The starting design is an antibody Fv against a copper chaperone from Bacteroidota, and it holds the target almost entirely through its heavy chain (VH), with little contact from the light chain (VL). Structures and binding outcomes here all come from computation rather than measurement. Numbering runs sequentially along each chain, and residues without a VH or VL label belong to the target.

Target: MKTIELKIPNLKCMGCVNTVHSNLKKMDGVVNVDSNLSTKTTVVEYDENIVTPEAMVKTLGSIGYPVE

Starting design: VH: EVQLVESGGGLVQPGGSLRLSCAASGFSLNTFSVHWVRQAPGQGLEWVAYIKARFDIESYADSVKGRFTISADTSKNTAYLQMNSLRAEDTAVYYCARRMPPPSSYPYYYGIAYWGQGTLVTVSS VL: DIQMTQSPSSLSASVGDRVTITCRASQSIGYTLAWYQQKPGKAPKLLIYSTSYLASGVPSRFSGSRSGTDFTLTISSLQPEDFATYYCQQYDIVSQEITFGQGTKVEIK

Computed backbone of the complex, before any changes:
Amino acid sequence: MKTIELKIPNLKCMGCVNTVHSNLKKMDGVVNVDSNLSTKTTVVEYDENIVTPEAMVKTLGSIGYPVE
Amino acid sequence: EVQLVESGGGLVQPGGSLRLSCAASGFSLNTFSVHWVRQAPGQGLEWVAYIKARFDIESYADSVKGRFTISADTSKNTAYLQMNSLRAEDTAVYYCARRMPPPSSYPYYYGIAYWGQGTLVTVSS
Amino acid sequence: DIQMTQSPSSLSASVGDRVTITCRASQSIGYTLAWYQQKPGKAPKLLIYSTSYLASGVPSRFSGSRSGTDFTLTISSLQPEDFATYYCQQYDIVSQEITFGQGTKVEIK
């Protein structure tokens, strides 16, 4: 298990958080997702043998939430 | 070795109920979603439902919404498909299936690579 | 909802032929398309994922491509073991819902 913090400039409201969380939680290998609107960050706990940060970044970019 | 074994198929009357099981091994239902896909005799493939047990996420095809319920018992590493109000058009081989692990390259989708052998459900008077 | 239309519904071909199967999406789906092979009495086998990537163990005679909403599976030189039914399959990364095409049966001439 690893943890990563993703900076997401478009994370502006709870609707954004819900969208980001929904898409990350559906990815195989993701086991926890938590966001902070003040810092515009999302912390993901994941199984590094199943999913990569690169796949998360690609998924979020495709739905309008690019990661810095 | 990843394996998926379906069970619980059989003959049932229209309006009846049946529960299918999908026993998973070689991976955890806490980390991988499981899909149900069915195939009526002589027909194509139809996606039915999926569950990601870790987050209680589930989704259903329109053709089964309100009648079918997917669930999982992660302590037994087993998913279930509860089928109620069965109709003749629900007659099919039911597969449980899992996606391939994401490759290191940049795919937006990585397909369903692991399938069970299927269990036959026949809805007939 | 996204509809996937395969063509042709069936075709007859000889060993060594180049075979092309097309799948058209009713709206833009990007690259979230897979191809499966299925033989009678067997579960489907993943051939291609993300439009053009070969699954493990799939021979290089299989290839996939995209032009707009048209996706193509090509078998460059048909082999005896390739007589089967082929399905395209769209995947919605947001909903994780799946849509299959209706299938294309490839038969020996």

The interface centers on the target loop around Asp28. VH Ser33 hydrogen-bonds to that aspartate, VH Arg99 forms a salt bridge with it, and VH Phe32 lies against it and Ile50. VH Thr31, Lys52 and Arg54 bond to the backbone between Lys25 and Val31, while VH Phe55 and Ile57 rest on Lys25 and VL Gln96 on Lys26.

## Leucine at VH 99

Is VH Arg99→Leu worth making? Not for binding, where no real change is expected. Leucine gives up the salt bridge and only grazes Asp28, suggesting that the charge pair contributes little overall.

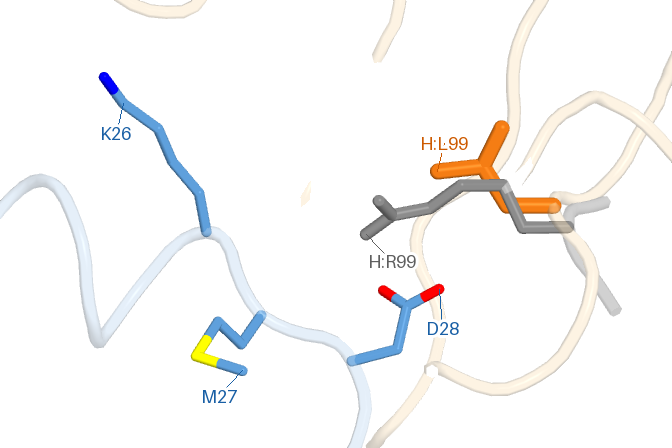
VH Arg99→Leu near Lys26, Met27 and Asp28, with the old side chain gray, the new one orange and the target blue. In every panel, a dashed line is a polar contact in that particular model; the discussion ignores those that don't recur across predictions.

## Tyrosine at VH 99

Should VH Arg99→Tyr get priority? There is no particular reason, as predicted binding stays level. Tyrosine also makes only glancing contact with Asp28, and VH Lys52 loses its bond to the Val30 backbone. Arg99 stays in VH for now.

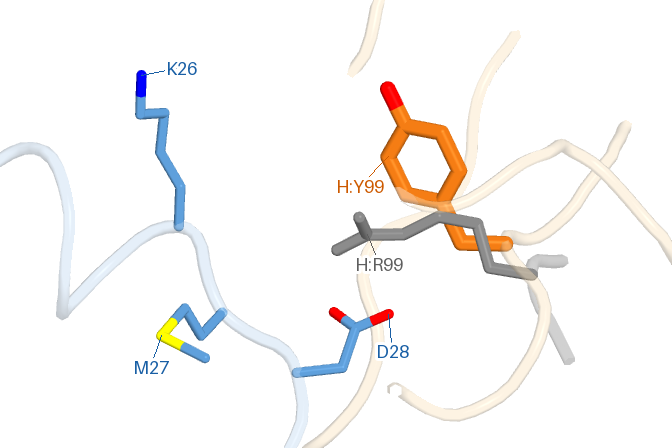
VH Arg99→Tyr beside Lys26, Met27 and Asp28.

## Four swaps around the rim

Does a variant with VH Thr31→Ile, Arg54→His and Phe55→Tyr plus VL Gln96→Arg outperform the parent sequence? No, it is predicted to bind worse. The original residues touch Gly29, Ile50, Val31, Lys25 and Lys26, among others. The variant cannot be placed reliably on the target, so its contacts are unknown and no single swap can be blamed.

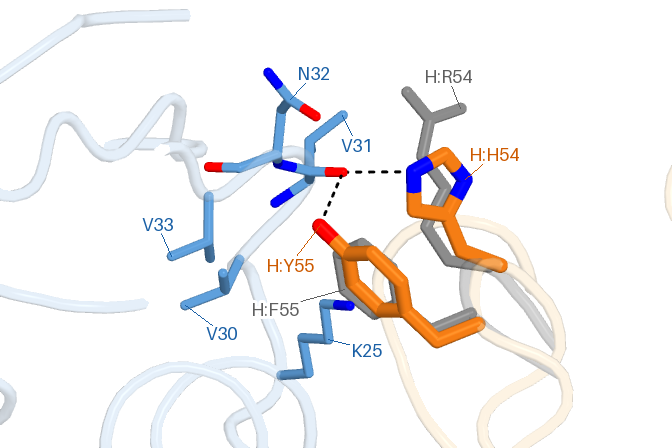
VH Phe55→Tyr and Arg54→His with Lys25 and Val30 through Val33.

## Arginine at VH 104

Does VH Ser104→Arg sacrifice binding strength? No, predicted strength is preserved. The serine in CDR-H3 merely brushes Glu54, and arginine finds no lasting partner, despite that nearby negative charge. The parent sequence stands.

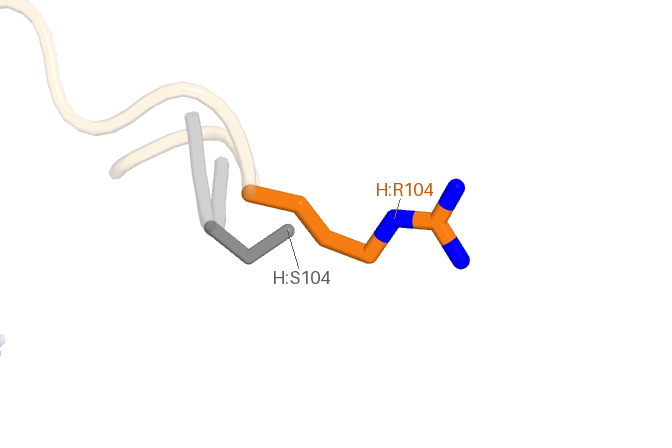
VH Ser104→Arg, with no target residue close enough to draw.

## Alanine at VH 102

Is VH Pro102→Ala worth a try? Probably, yes: a gain in binding is predicted. Proline only skims Ile50 and Val51, whereas alanine makes a backbone-to-backbone hydrogen bond with Ile50. Proline lacks an amide hydrogen and restricts the backbone, so removing it plausibly allows this pairing. The swap is carried forward.

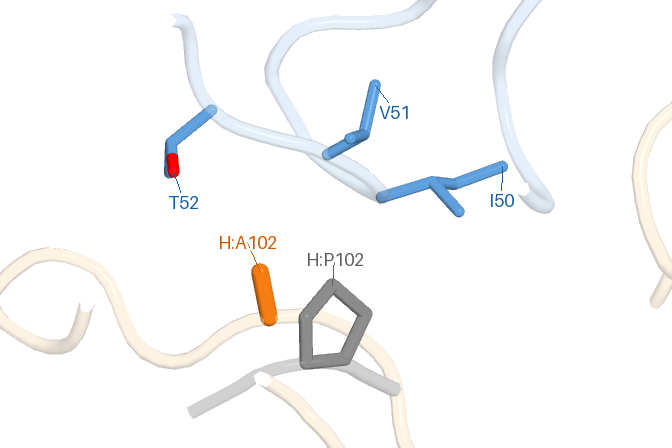
VH Pro102→Ala next to Ile50, Val51 and Thr52.

## Lysine at VH 109

Should VH Tyr109→Lys move up the queue? No, predicted binding falls. The tyrosine has no steady hold on the target, yet with lysine the complex has no dependable modelled arrangement. Contacts do not explain this, though the ring may help shape CDR-H3.

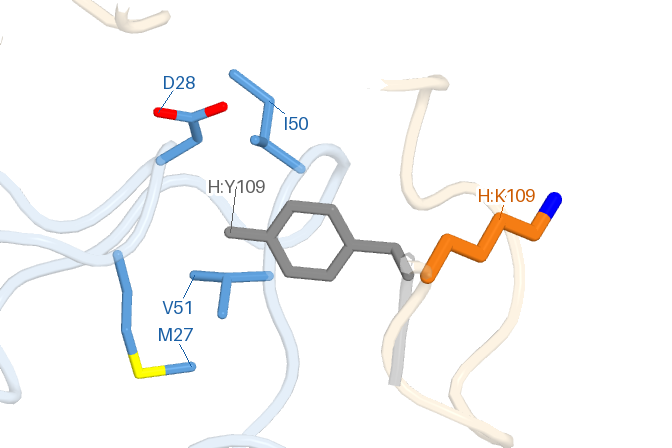
VH Tyr109→Lys with Met27, Asp28, Ile50 and Val51.

## Methionine at VH 110

Does VH Tyr110→Met beat the parent sequence? No, the two are predicted to be on par. Neither side chain engages the target consistently, and the tyrosine is retained.

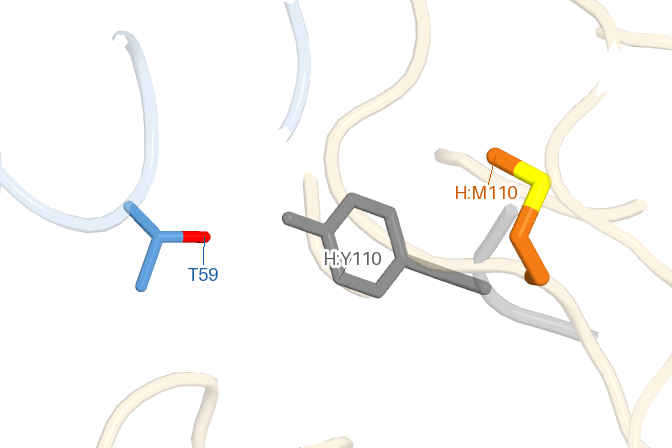
VH Tyr110→Met shown with Thr59.

## Arginine at VH 52

Does VH Lys52→Arg cost binding strength? No, predicted strength improves. Arginine keeps the hydrogen bonds to the backbone of Lys25, Met27 and Val30 and also lies against Lys26. Carbonyls exposed at the end of a helix suit a positive hydrogen-bond donor, and the broad guanidinium group probably covers this spot more fully. The swap joins the parent sequence.

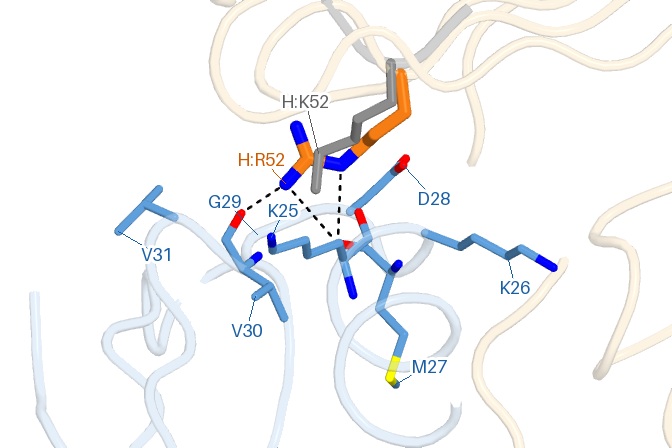
VH Lys52→Arg against the stretch from Lys25 to Val31.

## Glycine at VH 52

Is VH Arg52→Gly worth considering? Probably not, since binding is predicted to fall sharply. With no side chain, the position loses its backbone bonds and its contact with Lys26, and VH Arg54 lets go of the Val31 backbone too. New bonds from VH Arg99 to the Asp28 and Ile50 backbones do not compensate, which points to VH 52 as an anchor.

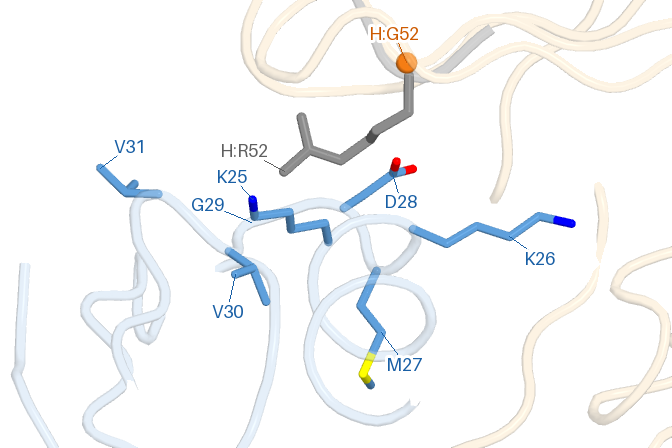
VH Arg52→Gly against the stretch from Lys25 to Val31.

## Valine at VL 93

Does VL Ile93→Val deserve priority? Not especially, as predicted binding is about the same. Isoleucine lightly touches Thr59 and Ser62, and valine just as lightly touches Asn23 and Ser62. One carbon seems to matter little at this edge, and isoleucine stays.

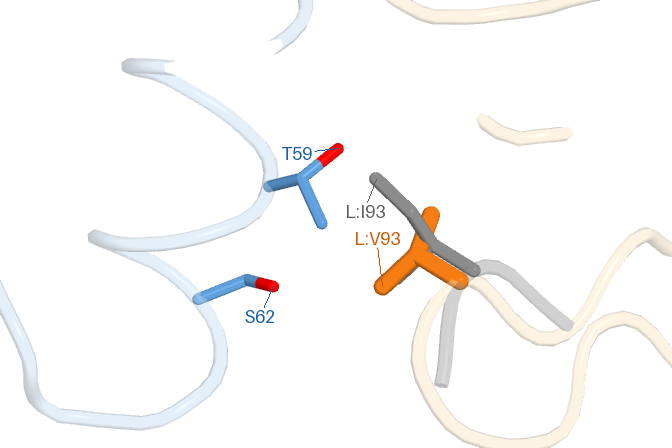
VL Ile93→Val near Thr59 and Ser62.

## Lysine at VH 99

Does VH Arg99→Lys outperform the parent sequence? Yes, it is predicted to bind better. Arginine presses against Asp28 and forms a salt bridge, while lysine hardly reaches it, so the contacts do not account for the gain. Together with the leucine and tyrosine variants, this suggests the bridge is dispensable. Lysine is kept.

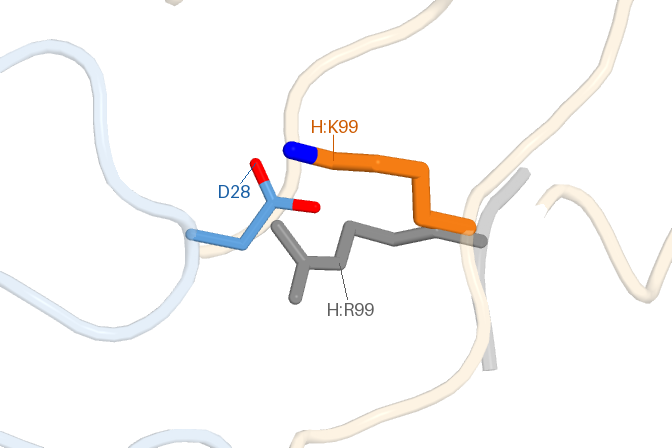
VH Arg99→Lys beside Asp28.

## Two swaps in each chain

Does combining VH Thr31→Leu and Arg54→Tyr with VL Thr32→Asn and Tyr91→Ile weaken binding? No, it is predicted to strengthen it. VH Leu31 keeps the backbone bond to Gly29 and adds nonpolar contact with Ile50, which the threonine no longer makes in the parent sequence. VH Tyr54 still rests on Val31 but drops the bond to its backbone. Neither VL position has a steady target contact, before or after.

Farther away, VH Pro107 gains a backbone hydrogen bond to Thr52 and VH Tyr108 settles onto Ala55. Credit cannot be divided among the four swaps, and all are carried forward.

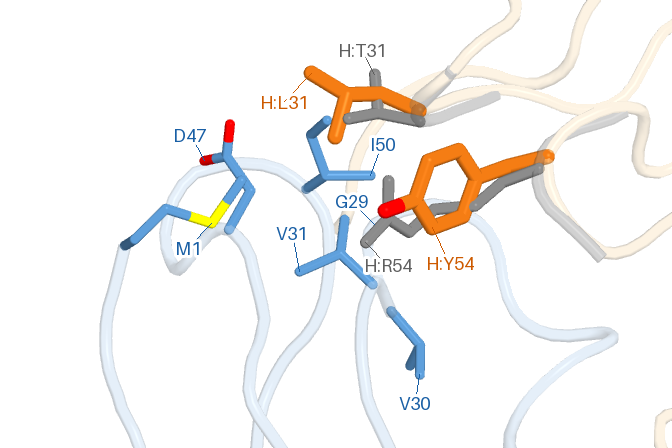
VH Thr31→Leu and Arg54→Tyr with Gly29, Val30, Val31, Asp47 and Ile50.

## Arginine at VH 33

Is VH Ser33→Arg worth it? Probably not: a large drop in binding is predicted. Arginine replaces the serine's side-chain hydrogen bond to Asp28 with a salt bridge and reaches the Lys26 backbone, while VH Lys99 picks up contacts with Asp28 and Ile50. However, VH Ala102 loses its backbone bond to Ile50. The bulkier residue may push the interface out of its favored alignment.

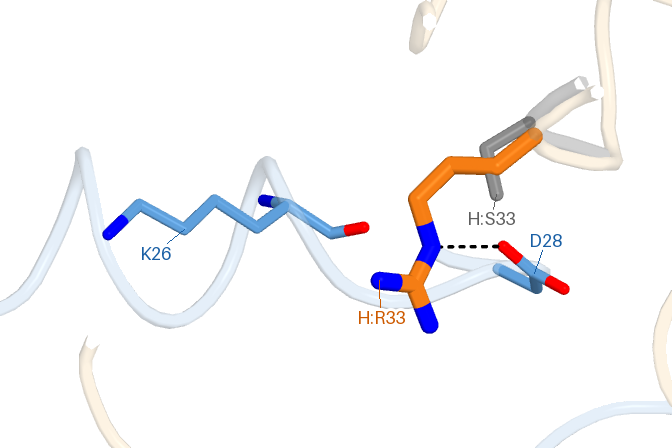
VH Ser33→Arg with Lys26 and Asp28.

## Swaps across four loops

Should a variant with VH Ser33→His, Arg52→Tyr and Tyr110→Leu plus VL Gln96→Ala be prioritized? No, its predicted binding is far worse. VH His33 keeps the bonds to Asp28 and spreads onto Lys26 and Met27. VH Tyr52 bonds to the Gly29 and Val30 backbones in place of Met27 and Val30, and leans on Lys25 instead of Lys26. VH Leu110 loses the tyrosine's faint contacts, and VL 96 still only grazes Lys26.

VH Ile57 also leaves Lys26, and VH Pro107 leaves Thr52 and Glu54. The swaps at VH 33 and 52 are plausible suspects, but neither is tested alone.

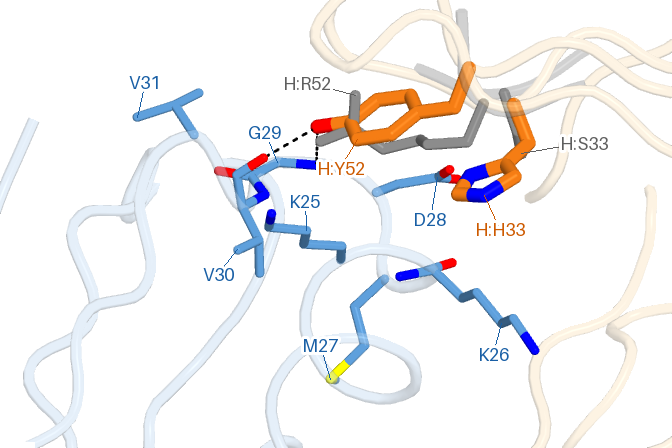
VH Arg52→Tyr and Ser33→His along Lys25 through Val31.

## Arginine at VH 108

Does VH Tyr108→Arg improve on the parent sequence? No, it is predicted to underperform. Tyrosine lies across Glu54, Ala55 and Lys58 on a target helix. Arginine keeps only Lys58, where like charges may repel, and the bond from VH Pro107 to Thr52 disappears.

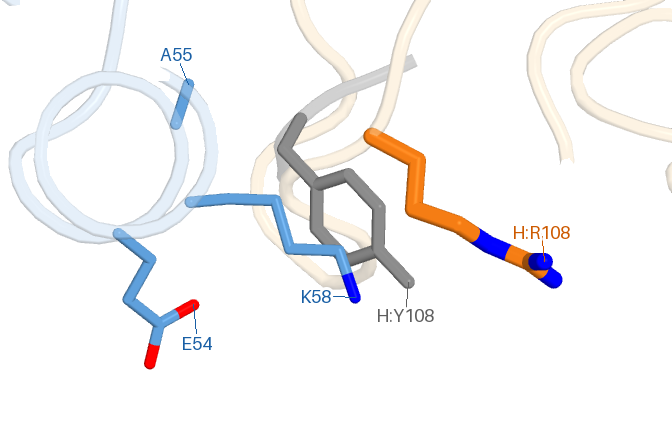
VH Tyr108→Arg facing Glu54, Ala55 and Lys58.

## Aspartate at VH 108

Does VH Tyr108→Asp give up binding strength? No, it is predicted to hold about steady. Aspartate also loses Glu54 and Ala55, and the VH Pro107 bond to Thr52 goes again. But it forms a salt bridge with Lys58, and VH Pro107 moves onto Ala55. The contrast with arginine suggests that complementary charge can offset lost packing here. Tyrosine remains.

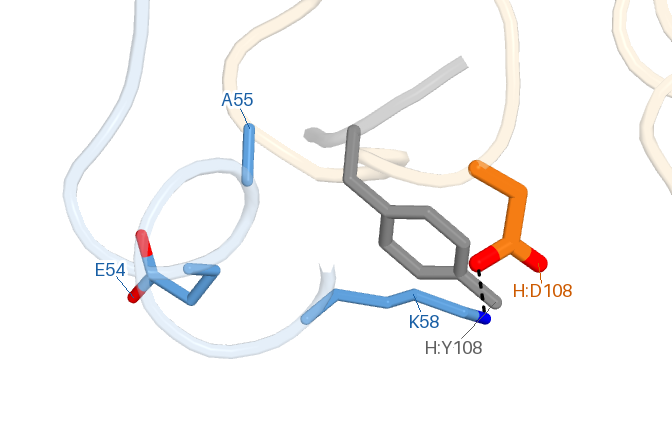
VH Tyr108→Asp facing Glu54, Ala55 and Lys58.

The best design overall carries VH Thr31→Leu, Lys52→Arg, Arg54→Tyr, Arg99→Lys and Pro102→Ala, with VL Thr32→Asn and Tyr91→Ile. It is predicted to bind far better than the start, through a confidently modelled interface.

Final design: VH: EVQLVESGGGLVQPGGSLRLSCAASGFSLNLFSVHWVRQAPGQGLEWVAYIRAYFDIESYADSVKGRFTISADTSKNTAYLQMNSLRAEDTAVYYCARKMPAPSSYPYYYGIAYWGQGTLVTVSS VL: DIQMTQSPSSLSASVGDRVTITCRASQSIGYNLAWYQQKPGKAPKLLIYSTSYLASGVPSRFSGSRSGTDFTLTISSLQPEDFATYYCQQIDIVSQEITFGQGTKVEIK

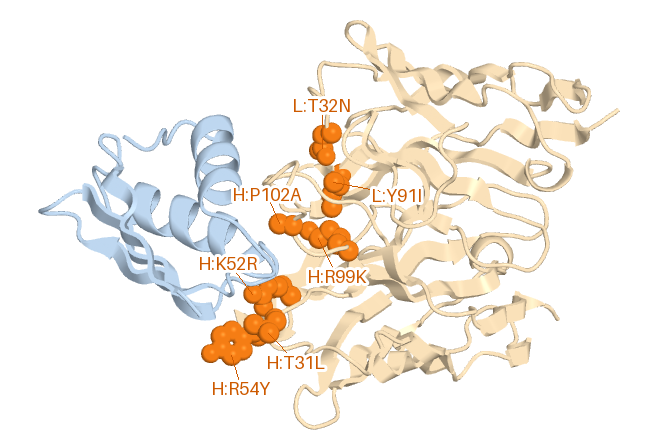
The final complex, with the target pale blue, the binder pale orange and the side chains that differ from the start as orange spheres.

For this target, the predictions favor a close fit to the backbone around Asp28. That means a long, positive donor at VH 52, with arginine preferred, and a small hydrogen-bonding serine at VH 33. Nonpolar and aromatic side chains surround them in the best design: VH Leu31 and Phe32 on Ile50, and VH Tyr54, Phe55 and Ile57 across Val31, Val30 and Lys25. Their individual contributions remain untested.

In CDR-H3, the predictions favor lysine at VH 99, alanine at VH 102 for backbone pairing with Ile50, and tyrosine or aspartate at VH 108 facing Lys58. They argue against removing the VH 52 side chain, placing arginine at VH 33 or 108, or trading VH Tyr109 for lysine. They also give no reason to chase a salt bridge to Asp28, which the best design does without.